# Mutating a nanobody against CheW

The target is the chemotaxis protein CheW from Alphaproteobacteria.

Target sequence: MTTSHNQIGKPAQNDNRGEGNGRELVAFRIGEQEFCVDIMSVREIRGWTPATPIPHAPSYVNGVINLRGAVLPIVDLAARLGFPKTQPTARSVIIVARSQQQLFGLLVDAVSDILTVTDDALQPPPDMATEFAKQFVRGVMALEGRMVSLIATDNVLPQLRDAA

Starting nanobody, numbered sequentially along the chain: QVQLQESGGGLVQPGGSLRLSCAASGSISSINFEGWYRQAPGKQRELVAAILLKRFTEYADSVKGRFTISRDNAKNTVYLQMNSLKPEDTAVYYCTAGNYTRGIDYWGQGTQVTVSS

Co-folded model of the target and the binder:
């Protein structure tokens, strides 16, 4: 038997073994605000495609897509954080992530770059965010004139098993 | 300003292999997308393979499992390893660089790949 397992995300696991001690984060935008997620949670990044709506799903679930035979729920991250729902465009991006053994997509407005930071760069979330949004943000970082919020990836997972 | 230089094209028999190289020079700090496009006679350019953020890869369905994109960060060079080549892979291959959201900013001059018995 040839090795038949799909190797999604496999090359990313070995790229930075010798380059430094920093934590790598994928930076992206929702409107004028900048966010990030830990790169170890990210399996791939792809352009937006329309999602199939799920009846009775939470409003922040944009729908599902078929990713190489797997059904992938798409979280509208703006909506998840309590902002107005995303109006997706051809420039919109899906960040495919895994958390708690669940694979899901994050719909965002654009990707920026990979940030390398140390643990001491992370500060508690500021009080300027809504109390609702703060549950989804692990902390914030001020990086060379940028304010970047680290998403608590486990907390943005879609809650699909409670469908009515 | 970025300049892209391709190399490694040529004539190869079906089932053979080639490795394309794309050396980048100049400032690339704003670039987050690097890739290979190809154009066969009478056809539109199509994406072959891409690497986003120097980490995440994407392939056209027609080349998955046969082609591999990679990069050497020290040399600012992107490679396309092409295995199990078919006559349908015959095209001019272009190295590209740009921003994933905004589009492609830079194109190489192209290198011919011909797969023929």
């Amino acid at each position: 038997m040839t090795t038949s397992h799909n190797q999604i995300g496999k090359p990313a696991q070995n790229d930075n073994r010798g380059e430094g001690n920093g934590r790598e984060l994928v930076a992206f935008r929702i409107g004028e605000q900048e966010f990030c997620v830990d790169i170890m949670s990210v399996r791939e990044i792809r352009g937006w495609t329309p999602a199939t709506p799920i009846p009775h799903a939470p409003s922040y679930v944009n729908g599902v897509i078929n990713l190489r035979g797997a059904v992938l729920p798409i979280v509208d991250l703006a909506a998840r954080l309590g902002f107005p729902k995303t109006q997706p465009t051809a420039r919109s991006v899906i960040i495919v992530a895994r958390s708690q053994q669940q694979l899901f997509g994050l719909l965002v407005d654009a990707v920026s770059d990979i940030l390398t930071v140390t643990d001491d760069a992370l500060q508690p979330p500021p009080d300027m965010a809504t109390e609702f949004a703060k549950q989804f943000v692990r902390g914030v970082m001020a990086l060379e004139g940028r304010m970047v919020s680290l998403i608590a990836t486990d907390n943005v997972l879609p809650q699909l098993r409670d469908a009515a | 300003q970025v300049q892209l230089q391709e190399s490694g094209g040529g004539l190869v028999q079906p089932g053979g292999s080639l490795r394309l190289s794309c050396a980048a020079s100049g400032s690339i700090s704003s670039i987050n997308f690097e890739g290979w496009y190809r154009q066969a006679p009478g056809k539109q350019r199509e994406l072959v393979a891409a690497i986003l953020l120097k980490r995440f890869t994407e392939y056209a369905d027609s080349v998955k499992g046969r082609f591999t994109i990679s990069r050497d960060n020290a040399k600012n060079t992107v490679y396309l390893q092409m295995n199990s080549l078919k006559p349908e892979d015959t095209a001019v291959y272009y190295c590209t660089a740009g921003n994933y959201t905004r589009g492609i900013d830079y194109w190489g001059q192209g290198t011919q790949v011909t797969v023929s018995s």

All structures and changes in binding described here are computed, and none has been measured.

## R102K

The calculation disfavors R102K. The binder's Arg102, in CDR3, has no persistent contact with the target, and lysine keeps its positive charge, yet the variant yields no reliable model of the complex. The contacts don't explain this result. The starting design remains the parent sequence.

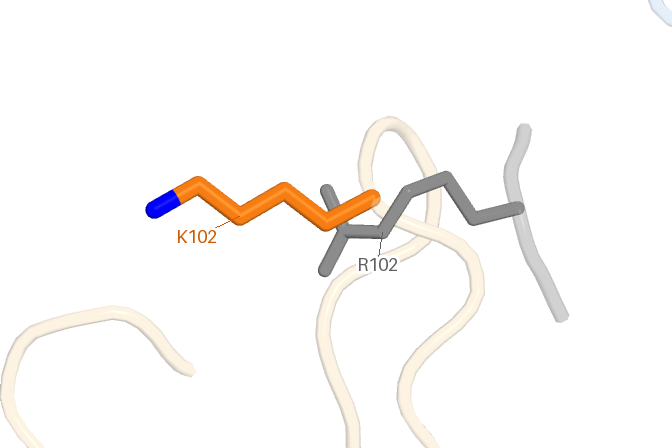
R102K laid onto the parent's pose, with the old side chain gray and the new one orange; target residues are blue in these close-ups, but none is near enough to appear here. These views use one predicted model apiece and draw its polar contacts as dashes; the text follows the consensus of the predictions, so the two can differ.

## N32S

With N32S, predicted affinity is lower. The binder's Asn32, in CDR1, hydrogen bonds to the backbone of target Ser112, while the serine variant has no well-defined binding geometry. Serine can also donate a hydrogen bond, but it is shorter and may not reach the same partner. The parent sequence keeps Asn32.

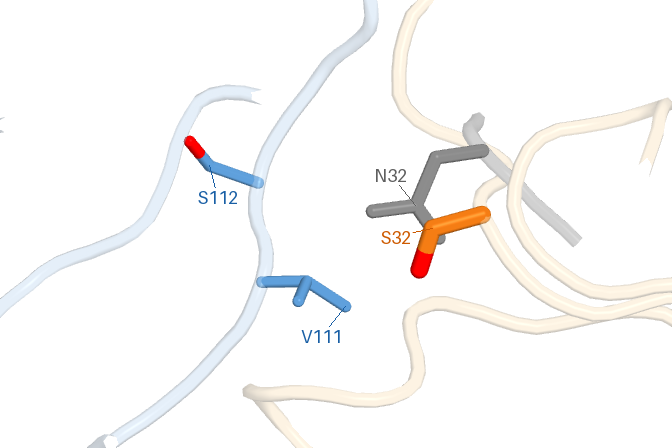
N32S beside target Val111 and Ser112.

## R55I

R55I is computed to be unfavorable. In CDR2, the binder's Arg55 forms a salt bridge with target Glu24, hydrogen bonds to target Asn16, and lies against target Ile39 and Ile114. Arginine suits such a mixed site because it has a nonpolar stem and a charged tip. Isoleucine supplies only the nonpolar part, which may be why the variant cannot be placed with confidence. Arg55 stays.

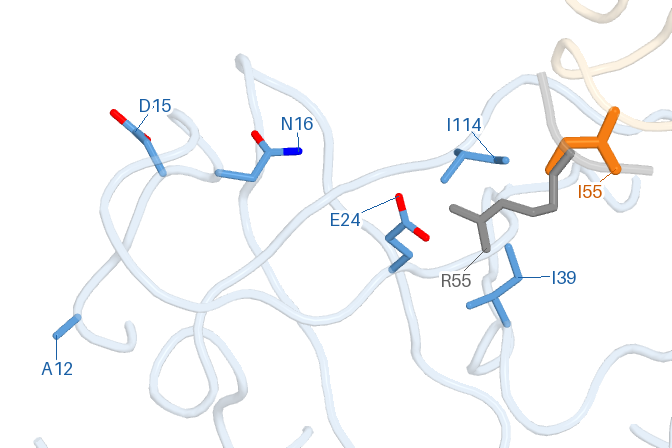
R55I with nearby target residues, including Asn16, Glu24, Ile39 and Ile114.

## R55N/Y100D

The pair R55N/Y100D lowers predicted affinity. Asparagine at binder position 55 cannot form the salt bridge with target Glu24. In CDR3, the parent's Tyr100 rests against target Arg46 and Val93 and hydrogen bonds to the backbone of target Gly47. Aspartate might seem a good partner for Arg46, but it gives up the ring. No dependable pose emerges, and either mutation could be responsible. Neither is kept.

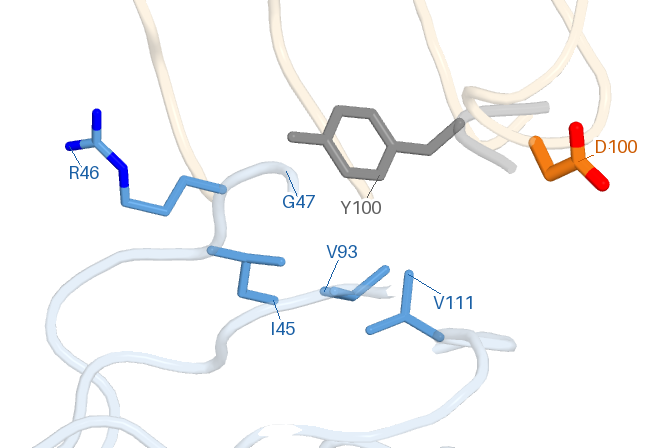
Y100D laid onto the parent's pose, near target Ile45, Arg46, Gly47, Val93 and Val111.

## R55N/T101L

R55N/T101L is disfavored by the calculation. The binder's Thr101, in CDR3, sits against target Arg91 and Ala110, and leucine puts a longer, wholly nonpolar side chain there. The variant also lacks Arg55's charge, and its placement on CheW is uncertain. Since R55N comes along, this says little about leucine itself. The parent sequence is unchanged.

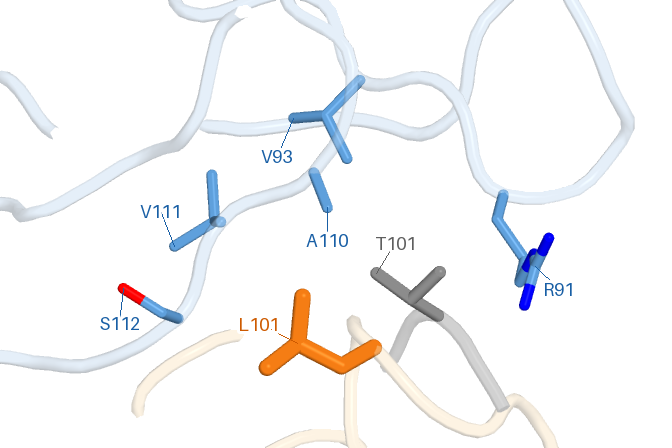
T101L among target Arg91, Val93, Ala110, Val111 and Ser112.

## L53K/F56V

Predicted affinity is lower for L53K/F56V. Both positions are in the binder's CDR2. Leu53 touches target Asp113 and Ile114, while Phe56 covers a hydrophobic patch made of target Val26, Ile39, Val42 and Ile45. Lysine could in principle pair with Asp113, but it brings a charge next to Ile114, and valine offers the patch much less surface than a phenyl ring. The model settles on no convincing pose, and the two effects cannot be separated. Both mutations are dropped.

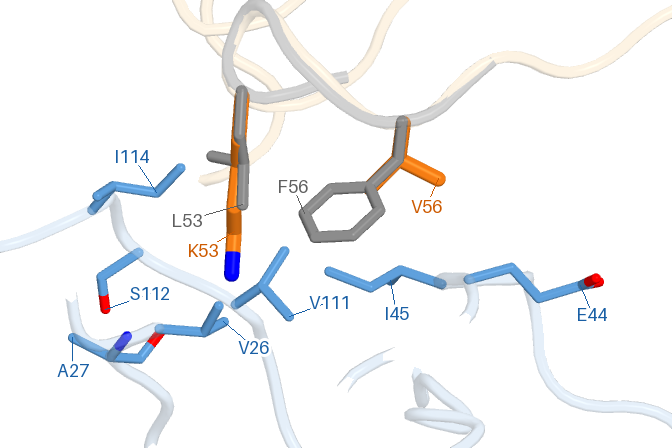
L53K/F56V laid onto the parent's pose, with target residues including Val26, Ile45, Ser112 and Ile114.

## Y100W

Y100W comes out as unfavorable in the calculation. Tryptophan keeps an aromatic ring at binder position 100, but it is wider and lacks tyrosine's hydroxyl. It may be unable to reproduce the parent's fit against target Arg46, Gly47 and Val93, although the modelled complex is too uncertain to show this. The parent sequence retains Tyr100.

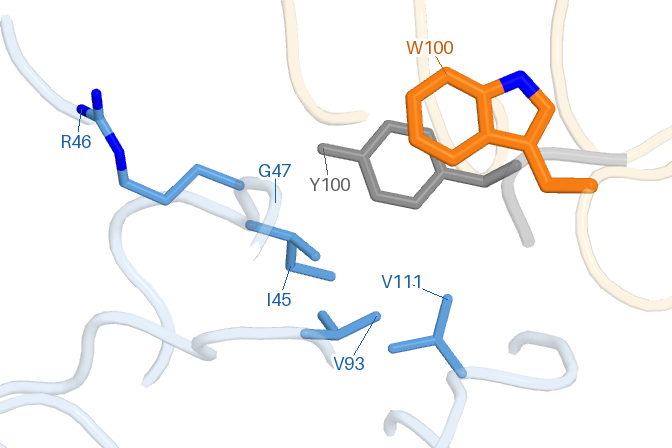
Y100W laid onto the parent's pose, next to target Ile45, Arg46, Gly47, Val93 and Val111.

## N32F

For N32F, predicted affinity is lower. A phenylalanine side chain cannot make the hydrogen bond from binder position 32 to the backbone of target Ser112, and no trustworthy pose is found. Taken with N32S, this suggests that the site needs a polar group at about the reach of asparagine. The mutation is not carried forward.

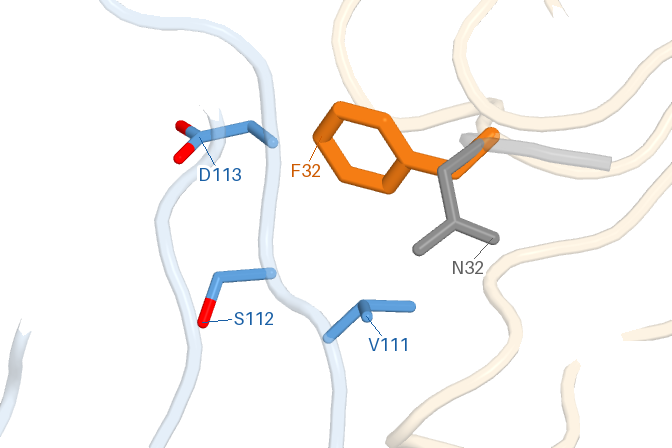
N32F laid onto the parent's pose, beside target Val111, Ser112 and Asp113.

## R55Y

The calculation disfavors R55Y. Tyrosine at binder position 55 offers both nonpolar surface and a hydrogen bond donor, but the variant has no clear binding mode. Like isoleucine and asparagine, it is uncharged, so the lost salt bridge to target Glu24 is a plausible common cause. Arg55 remains in the parent sequence.

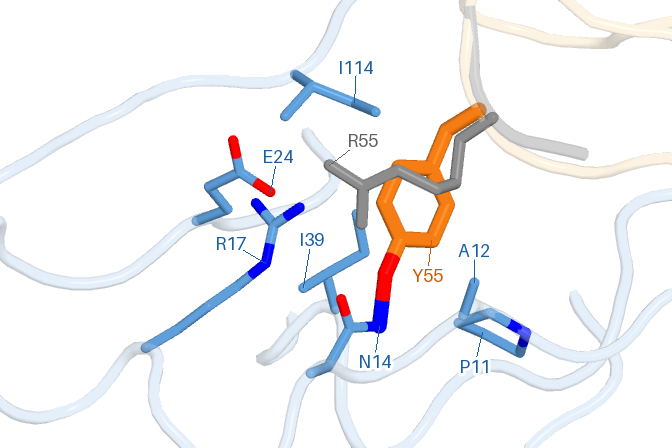
R55Y with surrounding target residues, including Asn14, Arg17, Glu24, Ile39 and Ile114.

## F56W

F56W is computed to be unfavorable. The binder's Phe56 already meets target Val26, Ile39, Val42 and Ile45, and enlarging its ring leaves the complex poorly defined. One inference is that this patch selects for shape as well as hydrophobicity. Phe56 is retained.

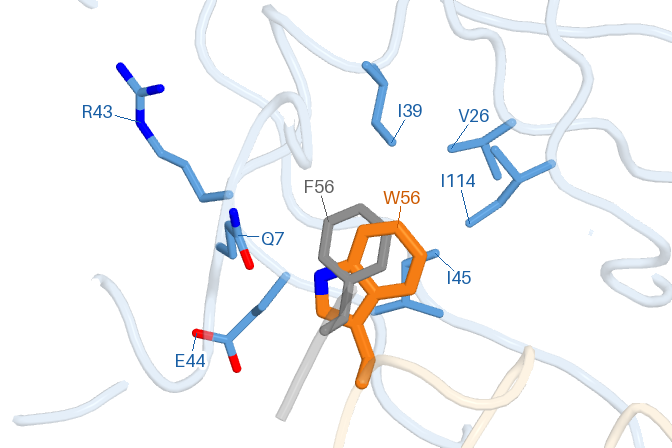
F56W with nearby target residues, including Val26, Ile39, Ile45 and Ile114.

## N32Y/F56L

N32Y/F56L gives lower predicted affinity. In the binder, tyrosine replaces the compact amide that bonds to the backbone of target Ser112, and leucine replaces the flat ring on the patch around target Val26 and Ile45. No reliable pose results. That fits the earlier variants at both positions, though it cannot be assigned to either mutation. The starting design is still the parent sequence.

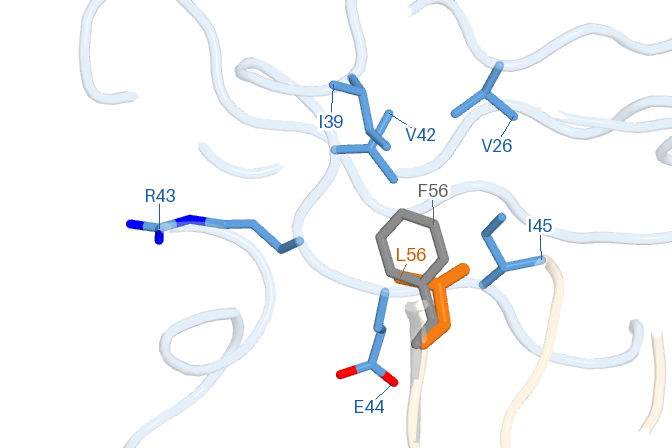
F56L laid onto the parent's pose, with target residues including Val26, Ile39, Val42 and Ile45.

## L52W

With L52W, predicted affinity is much higher. The binder's Leu52, in CDR2, touches only target Ile45. Tryptophan keeps that contact and extends to target Arg46, Gly47, Val93 and Val111. Its broad indole ring suits a surface of aliphatic side chains and glycine, and probably fills space that leucine leaves open.

The pose shifts as well. The binder's Glu58 comes to rest on target Arg46, and its Arg55 leaves target Ile39. Binder Tyr100 gives up its contact with target Arg46 and its hydrogen bond to the Gly47 backbone, and moves against target Arg91. In effect, Trp52 takes over much of the surface that Tyr100 had occupied. This variant becomes the parent sequence.

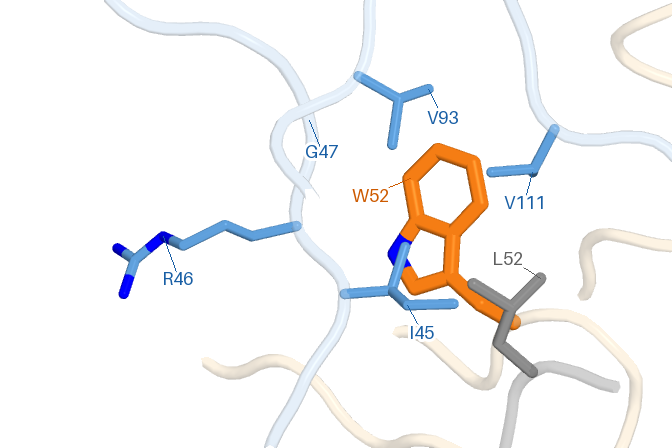
L52W against target Ile45, Arg46, Gly47, Val93 and Val111.

## Y100R

Y100R is favored by the calculation. In the shifted pose, the binder's Tyr100 lies against target Arg91, and the new arginine puts a positive charge close to that same residue. Like charges would normally repel, so the contacts do not account for the gain. Arginines can stack their flat guanidinium groups, but that is only a possibility here. The parent sequence now carries L52W/Y100R.

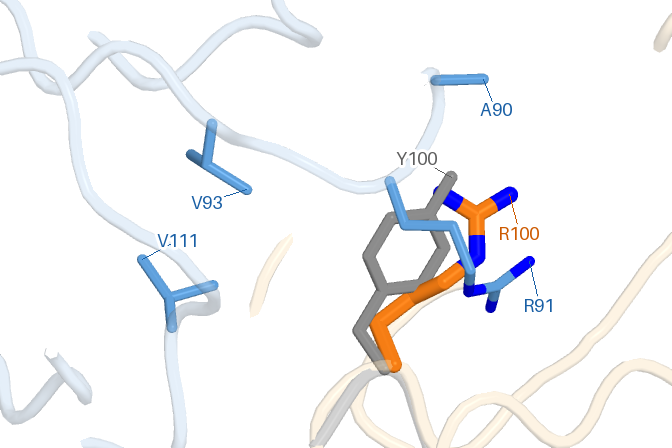
Y100R near target Ala90, Arg91, Val93 and Val111.

## T101V/I104V

T101V/I104V raises predicted affinity. Both mutations are in the binder's CDR3. In the current parent, Thr101 hydrogen bonds through its backbone to target Arg29 and also bonds to the backbone of target Val111. Valine has nearly the same shape, with a methyl in place of the hydroxyl, and makes packing contacts with target Arg29 and Ser112 instead. The binder's Ile104 has no lasting target contact, and Val104 only grazes target Arg91. A hydrogen bond from binder Trp52 to the backbone of target Ile45 also disappears.

Better nonpolar packing may outweigh the lost hydrogen bonds, but neither mutation is tested alone, so the credit belongs to the pair. Both join the parent sequence.

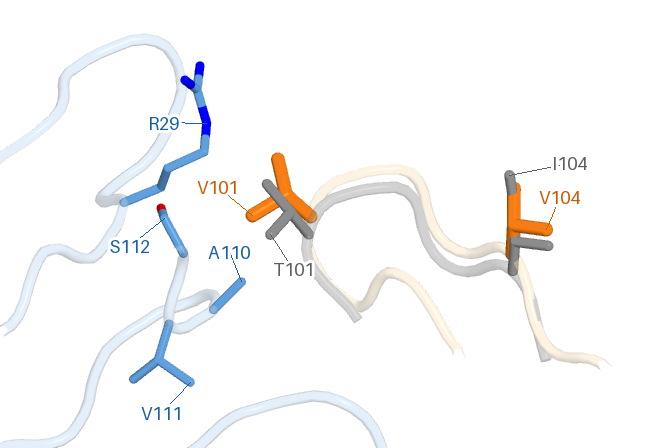
T101V/I104V, with target Arg29, Ala110, Val111 and Ser112.

## R100F

R100F is computed to be strongly unfavorable. The binder's Arg100 lies against target Arg91 despite their shared charge. Phenylalanine keeps the contact and removes the apparent repulsion, so the contacts don't explain the loss. In this pose arginine outperforms both tyrosine and phenylalanine, which suggests that its charge, polarity or flexibility matters more than having a ring against Arg91. Arg100 stays.

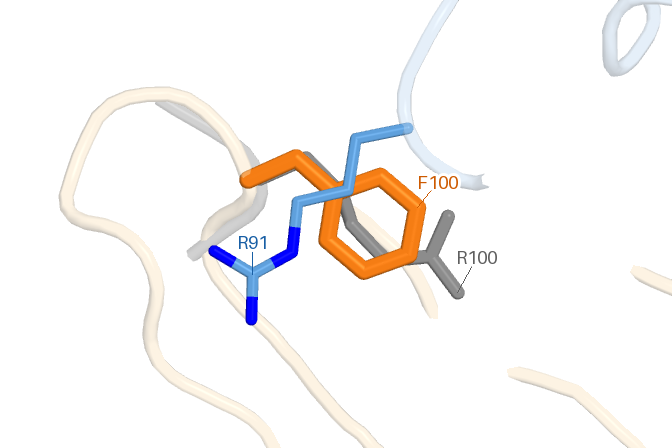
R100F beside target Arg91.

## The resulting design

The best design overall is L52W/Y100R/T101V/I104V. Its predicted affinity is much higher than that of the starting nanobody, and its interface is modelled with confidence.

Its sequence: QVQLQESGGGLVQPGGSLRLSCAASGSISSINFEGWYRQAPGKQRELVAAIWLKRFTEYADSVKGRFTISRDNAKNTVYLQMNSLKPEDTAVYYCTAGNRVRGVDYWGQGTQVTVSS

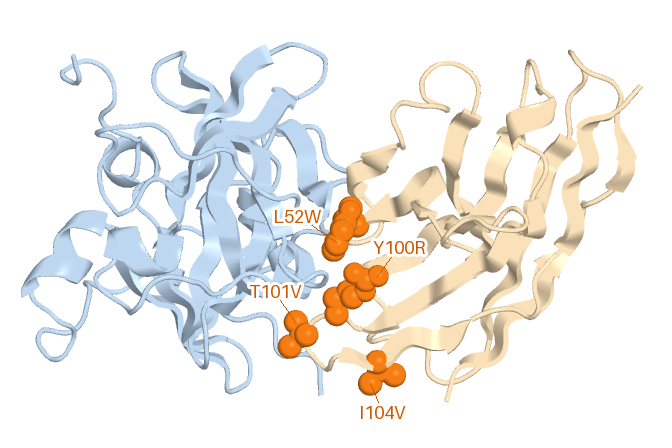
The whole final complex, with CheW pale blue, the nanobody pale orange, and the side chains that differ from the start as orange spheres.

## What CheW wants from a binder

The predictions favor a hydrophobic interface built on CDR2. Binder position 52 benefits from a large aromatic side chain, with tryptophan spanning target Ile45, Arg46, Gly47, Val93 and Val111. Position 56 does best with phenylalanine on target Val26, Ile39, Val42 and Ile45. Leu53 complements them by contacting target Ile45, Val111, Asp113 and Ile114.

Around this core, the calculations favor specific polar partners: binder Arg55 for the salt bridge to target Glu24, and binder Asn32 for hydrogen bonds to the backbone of target Val111 and Ser112. The final model also has binder Glu58 bonding to the backbone of target Gly47, and binder Asp105 forming a salt bridge with target Arg91, though neither position is varied.

In CDR3, with Trp52 present, the predictions prefer arginine at 100 and the pair of valines at 101 and 104. They argue against phenylalanine at 100 in that setting and, in the starting design, against uncharged residues at 55, a shorter or aromatic side chain at 32, tryptophan at 56 or 100, and lysine at 102. Avoid judging a mutation on charge alone, since removing the like-charge pair between binder Arg100 and target Arg91 with phenylalanine sharply lowers predicted affinity.